# Mutating a minibinder against an Enterococcus PTS subunit IIA

The target was the PTS lactose/cellobiose transporter subunit IIA from an unclassified Enterococcus.

Target sequence: MDKEVISEEQVIMGIIINGGDARSKAIKAIQKAKSSDFEIANELLKECKESLCKAHNVQTELIQEEIRRTDTVSYTHLDVYKRQIYL

Starting binder: MSPEARRALREIFLENGPRELEEELEELKEEGNGNEEIIEELEEVVDEYKELSERFARILRAEEEEEQ

Computed backbone of the complex, before any changes:
């Protein structure tokens, strides 16, 4: 119970932190590109994509919590087939 | 959801956050430094950020409707 009380609020804060980080890095990458610092701009873009990925994964967890174990069958026949192979 | 978290989400993901990114990107495009690969990646990142913001905005609206 306590471990599952990573509350909706804590998940949302994770999205806020990672989303804000991504936005900050995107703005900085644009500024470096304006200065023709393309190597640094690329590094910032990589970091930005990582932060977006983290925010996206946290957002997916929030949606899954809402749906909650309703569905182990996610999609196509292929997905169901792969699930049966897993043991 | 706390009022603090709701306000932070609006600030980051709603009107001001995506708009500032778009403005910075447009300024870069107008300056025309000619690095199209970086501009294309920036457009993808801005699009992904906007997509994340829209999905989250839908979650916020759904929660508000349940409270009403």
């Amino acid at each position: 119970m306590d471990k599952e009380v990573i509350s909706e609020e804590q998940v949302i804060m994770g999205i806020i932190i990672n989303g804000g980080d991504a936005r900050s890095k995107a703005i900085k990458a644009i500024q470096k590109a304006k200065s023709s610092d393309f190597e640094i701009a690329n590094e910032l873009l990589k970091e930005c994509k990582e932060s977006l990925c983290k925010a996206h994964n946290v957002q997916t967890e929030l949606i899954q919590e809402e749906i909650r174990r309703t569905d182990t069958v996610s999609y196509t026949h292929l997905d169901v087939y792969k699930r049966q192979i897993y043991l | 959801m706390s009022p603090e978290a709701r306000r932070a989400l609006r600030e980051i993901f709603l009107e001001n956050g995506p708009r500032e990114l778009e403005e910075e990107l447009e300024e870069l495009k107008e300056e025309g430094n000619g690095n199209e690969e970086i501009i294309e990646e920036l457009e993808e990142v801005v699009d992904e950020y906007k997509e994340l913001s829209e999905r989250f905005a839908r979650i916020l609206r759904a929660e508000e409707e349940e409270e009403q």

All structures and binding outcomes here were predicted by computer, and none came from an experiment.

## The binder's two helices along target residues 8 to 23

The first mutant, L9T in binder helix 1, was predicted to be harmless. Binder Leu9 had rested against target Ile12 and Ile16, while the shorter, more polar threonine reached only Ile16. Binder Phe13 also lost target Ile15, but binder Met1 gained a backbone hydrogen bond with target Glu9 and binder Phe56 reached target Ile16, which may have compensated. With no net gain, the starting design remained the template, the best design so far and the basis for the next mutant.

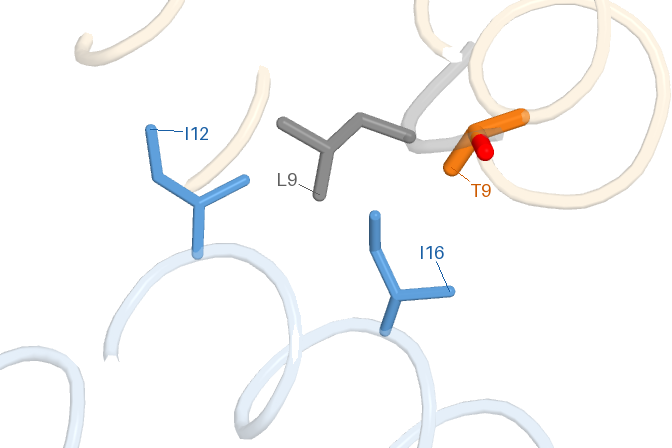
L9T beside target Ile12 and Ile16, with the old side chain in gray, the new one in orange and target residues in blue. The close-ups each come from a single predicted structure, whose polar contacts are dashed; only those that persist from model to model count as bonds in the text.

I12V with E66S made no real difference to the prediction. In helix 1, binder Ile12 had covered target Ile16 and Gly20, whereas valine, one carbon smaller, only grazed target Gly20 and Arg23. Binder position 66, near the end of helix 2, had no lasting contact as either residue. The thinner packing seemed tolerable, but neither mutation was kept.

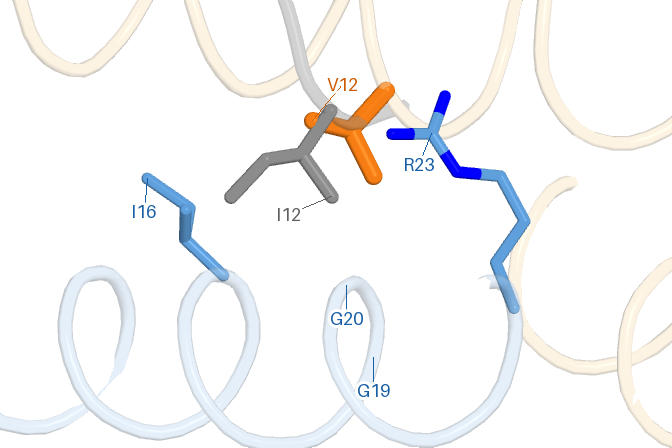
I12V with target Ile16, Gly19, Gly20 and Arg23.

Y49F and F56M, both in helix 2, were together predicted to be helpful, and this mutant became the template. Binder Phe49 lay against target Arg23 and Leu52 just as the tyrosine had, and binder Met56 took over the contact with target Ile15. Since the partners were unchanged, the contacts did not explain the gain. Dropping the hydroxyl may have avoided burying a polar group, or flexible methionine may have fitted better than a ring, but neither mutation was tried alone.

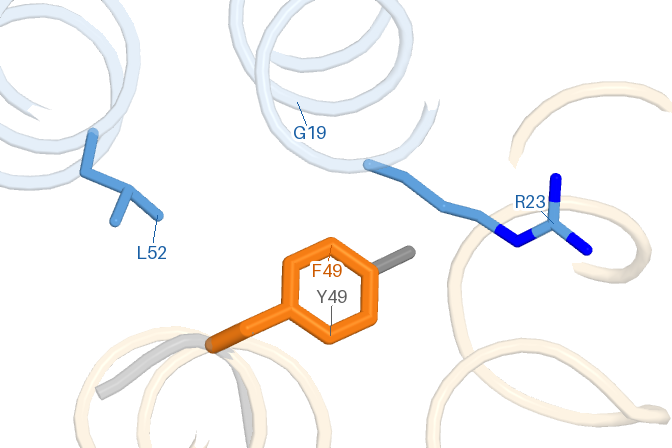
Y49F among target Gly19, Arg23 and Leu52.

## Helix 2 near target Glu8 and Gln59

E63K was predicted to be helpful and was carried forward. Binder Glu63, late in helix 2, had placed its negative charge close to target Glu8. Lysine formed a salt bridge with that glutamate and also leaned on target Leu62. Elsewhere, binder Ile59 gained contact with target Gln59, although binder Glu66 came near the like charge of target Glu66. Turning repulsion into attraction was the likely benefit, and lysine's long hydrocarbon stem suited the neighboring leucine.

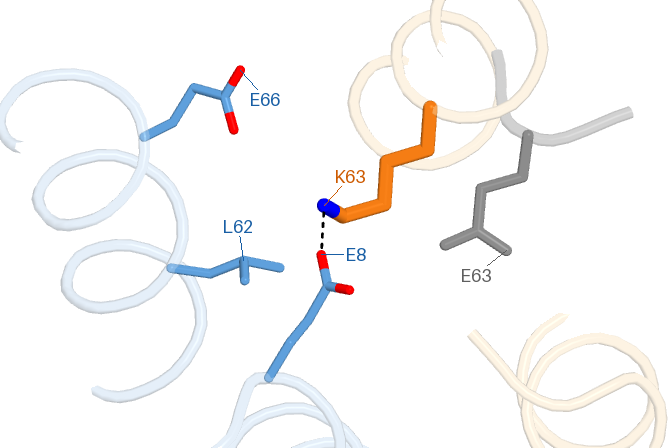
E63K with target Glu8, Leu62 and Glu66.

R55G, in helix 2, came out as harmless in the prediction and was not adopted. Binder Arg55 had hydrogen-bonded to target His56 and Thr60 and lain along target Gln59, whereas glycine only brushed Gln59. Some packing against target Ile27 and Leu45 also disappeared, while binder Ser2 gained a hydrogen bond to target Glu9. Glycine usually destabilizes helices too, so a penalty would have been reasonable to expect. Perhaps the arginine's hydrogen bonds were worth little because water could replace them.

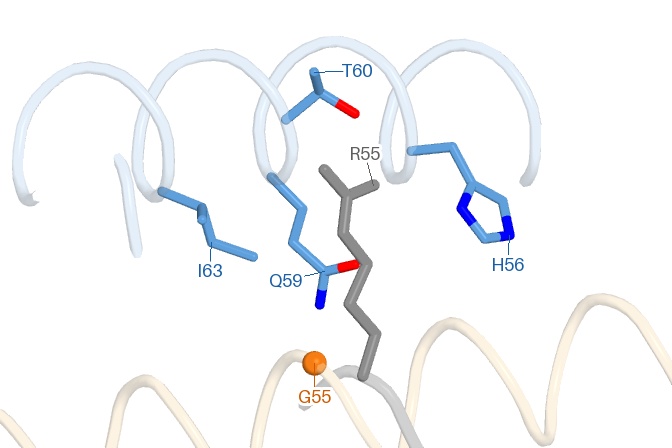
R55G facing target His56, Gln59, Thr60 and Ile63.

## The connecting loop and the length of helix 2

The prediction for I38L with E44Y was neutral, leaving the template as it was. Early in helix 2, binder Ile38 had touched target Phe38 and Asn42. Leucine stayed on that ring and traded the asparagine for target Ala33, while binder Leu42 lost target Leu45. Binder position 44 only skimmed target Lys49 as either glutamate or tyrosine, so the added aromatic ring apparently found little to cover.

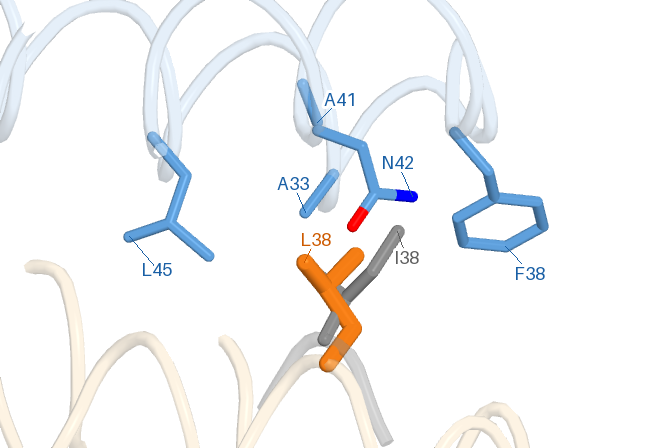
I38L near target Ala33, Phe38 and Asn42.

R58A was predicted to be harmless and was not kept. This helix 2 position made no stable contact with the target before or after, which probably explained the indifference. Around it, binder Arg55 gained a hydrogen bond to target Gln59, binder Glu66 met target Thr70, and binder Met56 slipped off target Ile15.

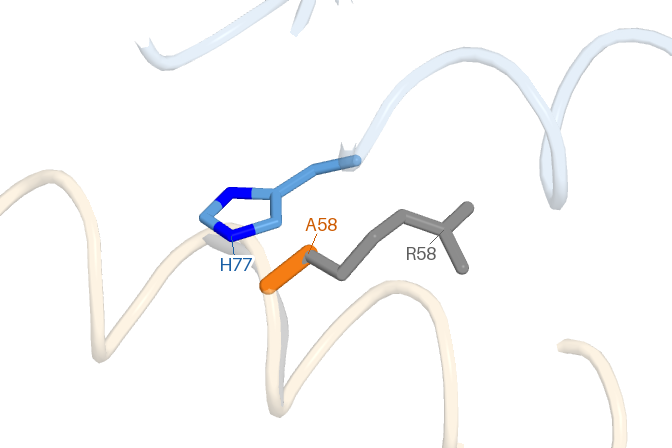
R58A and target His77, with the old binder overlaid on the new pose.

Combining L28P in helix 1 with N33K in the loop was predicted to be harmful, so both were dropped. Binder Leu28 had nestled among target Ile30, Ala33 and Lys34, and proline retained only Lys34. Binder Asn33 had made a faint contact with target Phe38, which lysine did not sustain. Binder Leu25 picked up target Ile30, but binder Lys63 lost target Leu62. Proline could have cost both hydrophobic coverage and helix stability, though its effect could not be separated from that of N33K.

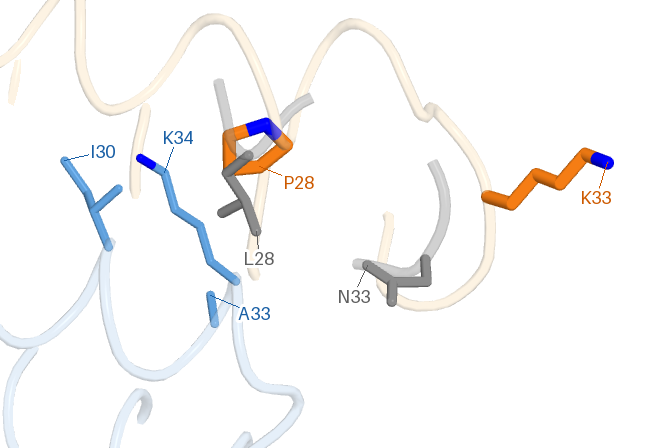
L28P and N33K with target Ile30, Ala33 and Lys34.

## Acidic binder residues at the interface

E48D and E66D, both in helix 2, left predicted binding about where it was and did not enter the template. Binder Asp48 preserved the glutamate's contact with target Leu52 and added a hydrogen bond to target His56. Binder Asp66 formed a salt bridge with target Arg69 but stayed close to target Glu66, and binder Arg55 gained a hydrogen bond to target Gln59. These extra polar contacts may only have repaid the cost of shedding water.

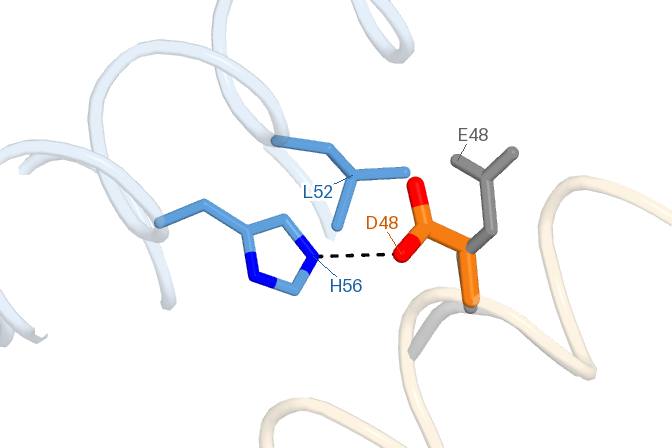
E48D alongside target Leu52 and His56.

The mutant carrying E31H and E41D was predicted to be harmless, and the template stood. At the end of helix 1, binder Glu31 had scarcely reached target Lys34, and histidine had no consistent partner. In helix 2, binder Asp41 maintained the salt bridge to target Lys49, suggesting that either acid could serve. Target Arg23 lost its salt bridge with binder Glu20 and gained a backbone hydrogen bond with binder Glu11.

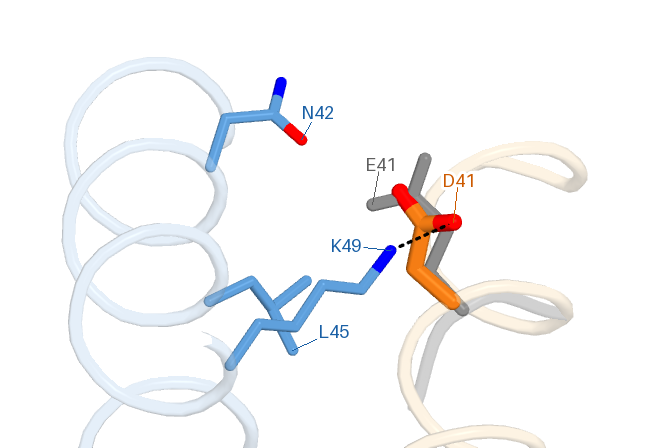
E41D with target Asn42, Leu45 and Lys49.

## Packing around target Ile15, Ile16 and Ile30

A8G with F13I, both in helix 1, was predicted to do harm and was discarded. Binder Ala8 had touched target Ile16, a contact that glycine lost. Binder Phe13 had spanned target Ile15 and Gly19, whereas isoleucine sat against target Ile16. The binder shifted on the target, with its Met1 and Ile12 losing their packing, its Phe49 reaching target Gly19 and Ala22, and its Leu52 reaching target Ile15. A glycine in a target helix leaves room for a bulky partner, so removing the ring may have unseated the binder, but A8G could also have contributed.

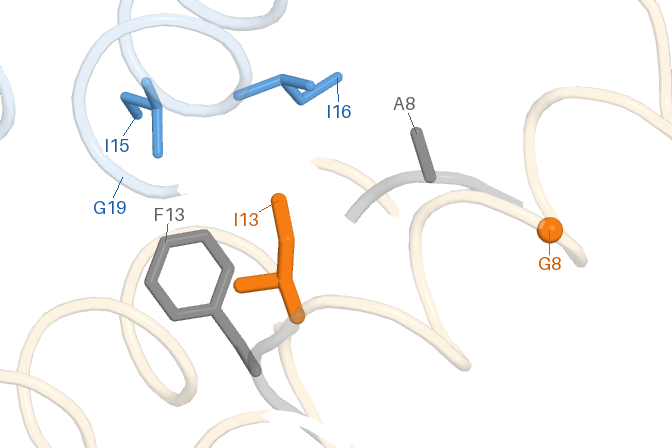
F13I and A8G opposite target Ile15, Ile16 and Gly19.

L28E with L52Y was predicted to be very harmful and was rejected. In helix 1, binder Glu28 still touched target Ala33 and Lys34 and hydrogen-bonded to the latter's backbone, but it lacked leucine's contact with target Ile30. In helix 2, binder Tyr52 retained target Ala55, His56 and Gln59 and added Ile15. A hydrogen bond to the backbone of target Ala55 replaced the backbone bond with target Gln59. Meanwhile, binder Phe49 lost target Leu52 and binder Glu20 lost target Ile27. A charge beside a hydrophobic patch and crowding by the tyrosine were both plausible causes, and the mutant did not distinguish them.

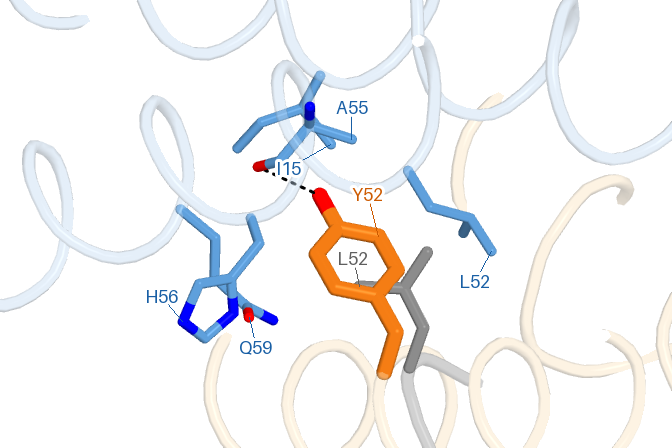
L52Y among target Ile15, Leu52, Ala55, His56 and Gln59.

On its own, F13E was predicted to be harmful, so the template kept its phenylalanine. Where the ring had covered target Ile15 and Gly19, glutamate held no lasting contact. Binder Ile12 also lost target Gly20, and binder Leu52 reached target Ile15 while giving up its backbone hydrogen bond with target Gln59. This nonpolar surface presumably offered a carboxylate nothing in exchange for water. Both replacements of binder Phe13 lost the same contacts, consistent with a preference for a large hydrophobic side chain.

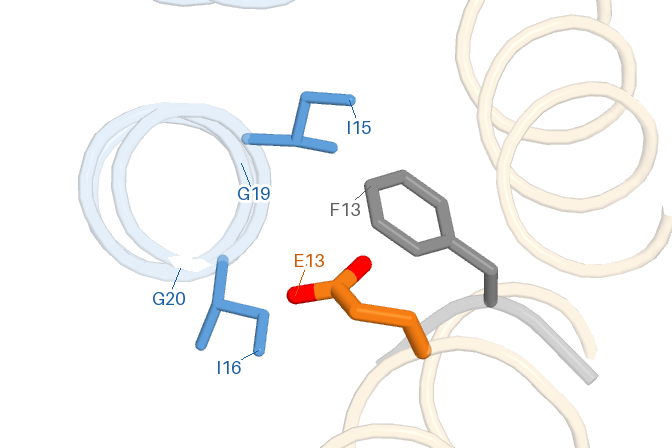
F13E next to target Ile15, Ile16, Gly19 and Gly20.

## The surfaces around target Phe38 and Gly20

For N35D with E54R, the predicted effect was helpful, and the pair joined the template. In the loop, binder Asp35 lay against target Phe38 as the asparagine had. Binder position 54, in helix 2, had no persistent target contact with either charge. The contacts therefore gave no explanation. Better loop geometry or charge balance within the binder was possible, but neither mutation could be credited separately.

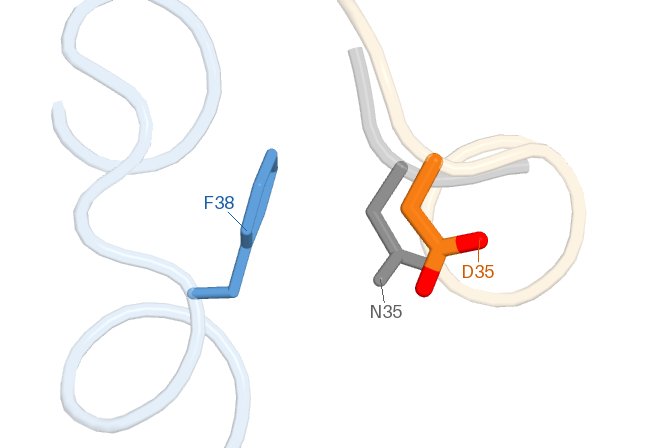
N35D beside target Phe38.

I38L, now tried alone, was predicted to be harmless and was not retained. Binder Leu38 stayed against target Phe38 but lost isoleucine's contact with target Asn42, and binder Asp35 came away from that same ring. As in the earlier pairing with E44Y, either branched hydrophobic residue seemed adequate here.

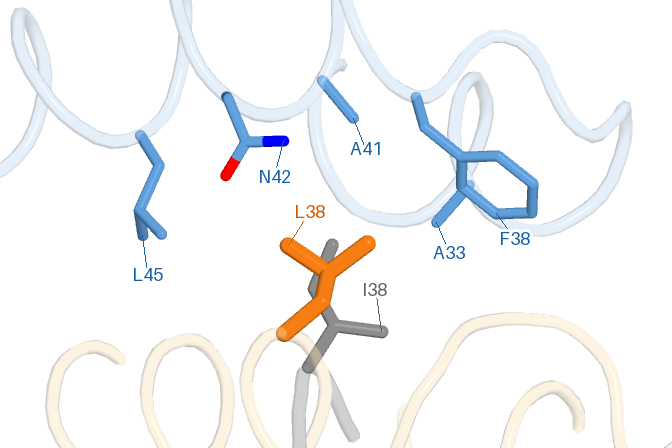
I38L with target Ala33, Phe38, Ala41, Asn42 and Leu45.

Pairing A8L with I12V in helix 1 was predicted to be harmful, and the template was left unchanged. Binder Leu8 touched target Ile16, as alanine had. Binder Ile12 had covered target Ile16, Gly19 and Gly20, while valine kept only Gly20 and added a backbone hydrogen bond with target Arg23. Despite some new contacts elsewhere, binder Leu9, Leu42 and Leu52 lost target Ile15, Ala29 and His56, respectively. I12V had been tolerated earlier, which cast suspicion on the bulkier Leu8 or on the combination, although both the template and the accompanying mutation differed then.

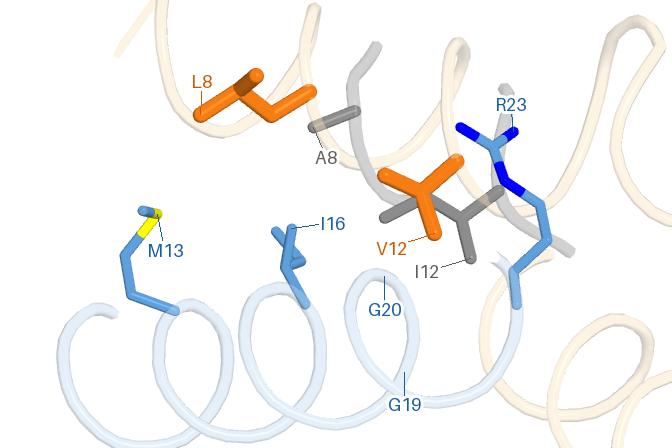
I12V and A8L near target Met13, Ile16, Gly19, Gly20 and Arg23.

## What this target wanted from a binder

The best design carried N35D, Y49F, E54R, F56M and E63K. It was predicted to bind far better than the start, and its interface was modelled with confidence.

Final binder: MSPEARRALREIFLENGPRELEEELEELKEEGNGDEEIIEELEEVVDEFKELSRRMARILRAKEEEEQ

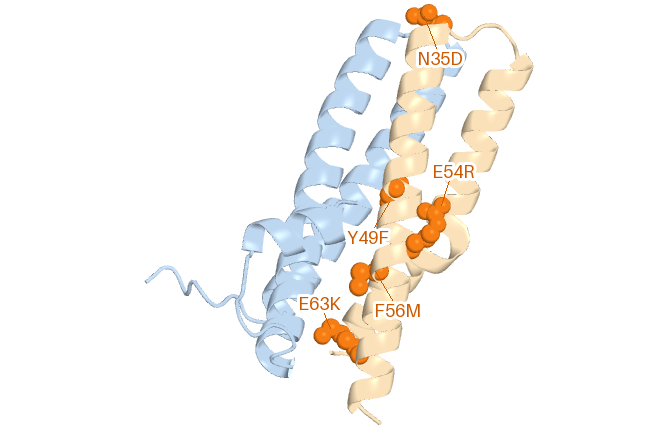
The whole final complex, with the target in pale blue, the binder in pale orange and side chains that differ from the start as orange spheres.

The predictions favored a hydrophobic face across both binder helices. On helix 1, that meant a small Ala8, aliphatic Leu9 and Ile12, and above all a large nonpolar Phe13, together covering the target from Ile12 to Gly20. Binder Leu28 covered target Ile30 and Ala33. On helix 2, binder position 38 accepted isoleucine or leucine against target Phe38, binder Leu52 fitted beside target Ala55 and His56, and binder Phe49 and Met56 were favored as a pair.

The clearest predicted charge preference was for a positive side chain at binder position 63, which in the final design bridged target Glu8 and Glu66. Binder Asp35 and Arg54 were favored together for unclear reasons, while changes at binder positions 9, 31, 41, 44, 48, 55, 58 and 66 were tolerated.

The predictions disfavored an acid at binder position 13 or 63, along with the pairs A8G/F13I, A8L/I12V, L28P/N33K and especially L28E/L52Y. Each of those pairs gave up some hydrophobic packing, and new hydrogen bonds, where they appeared, did not rescue predicted binding.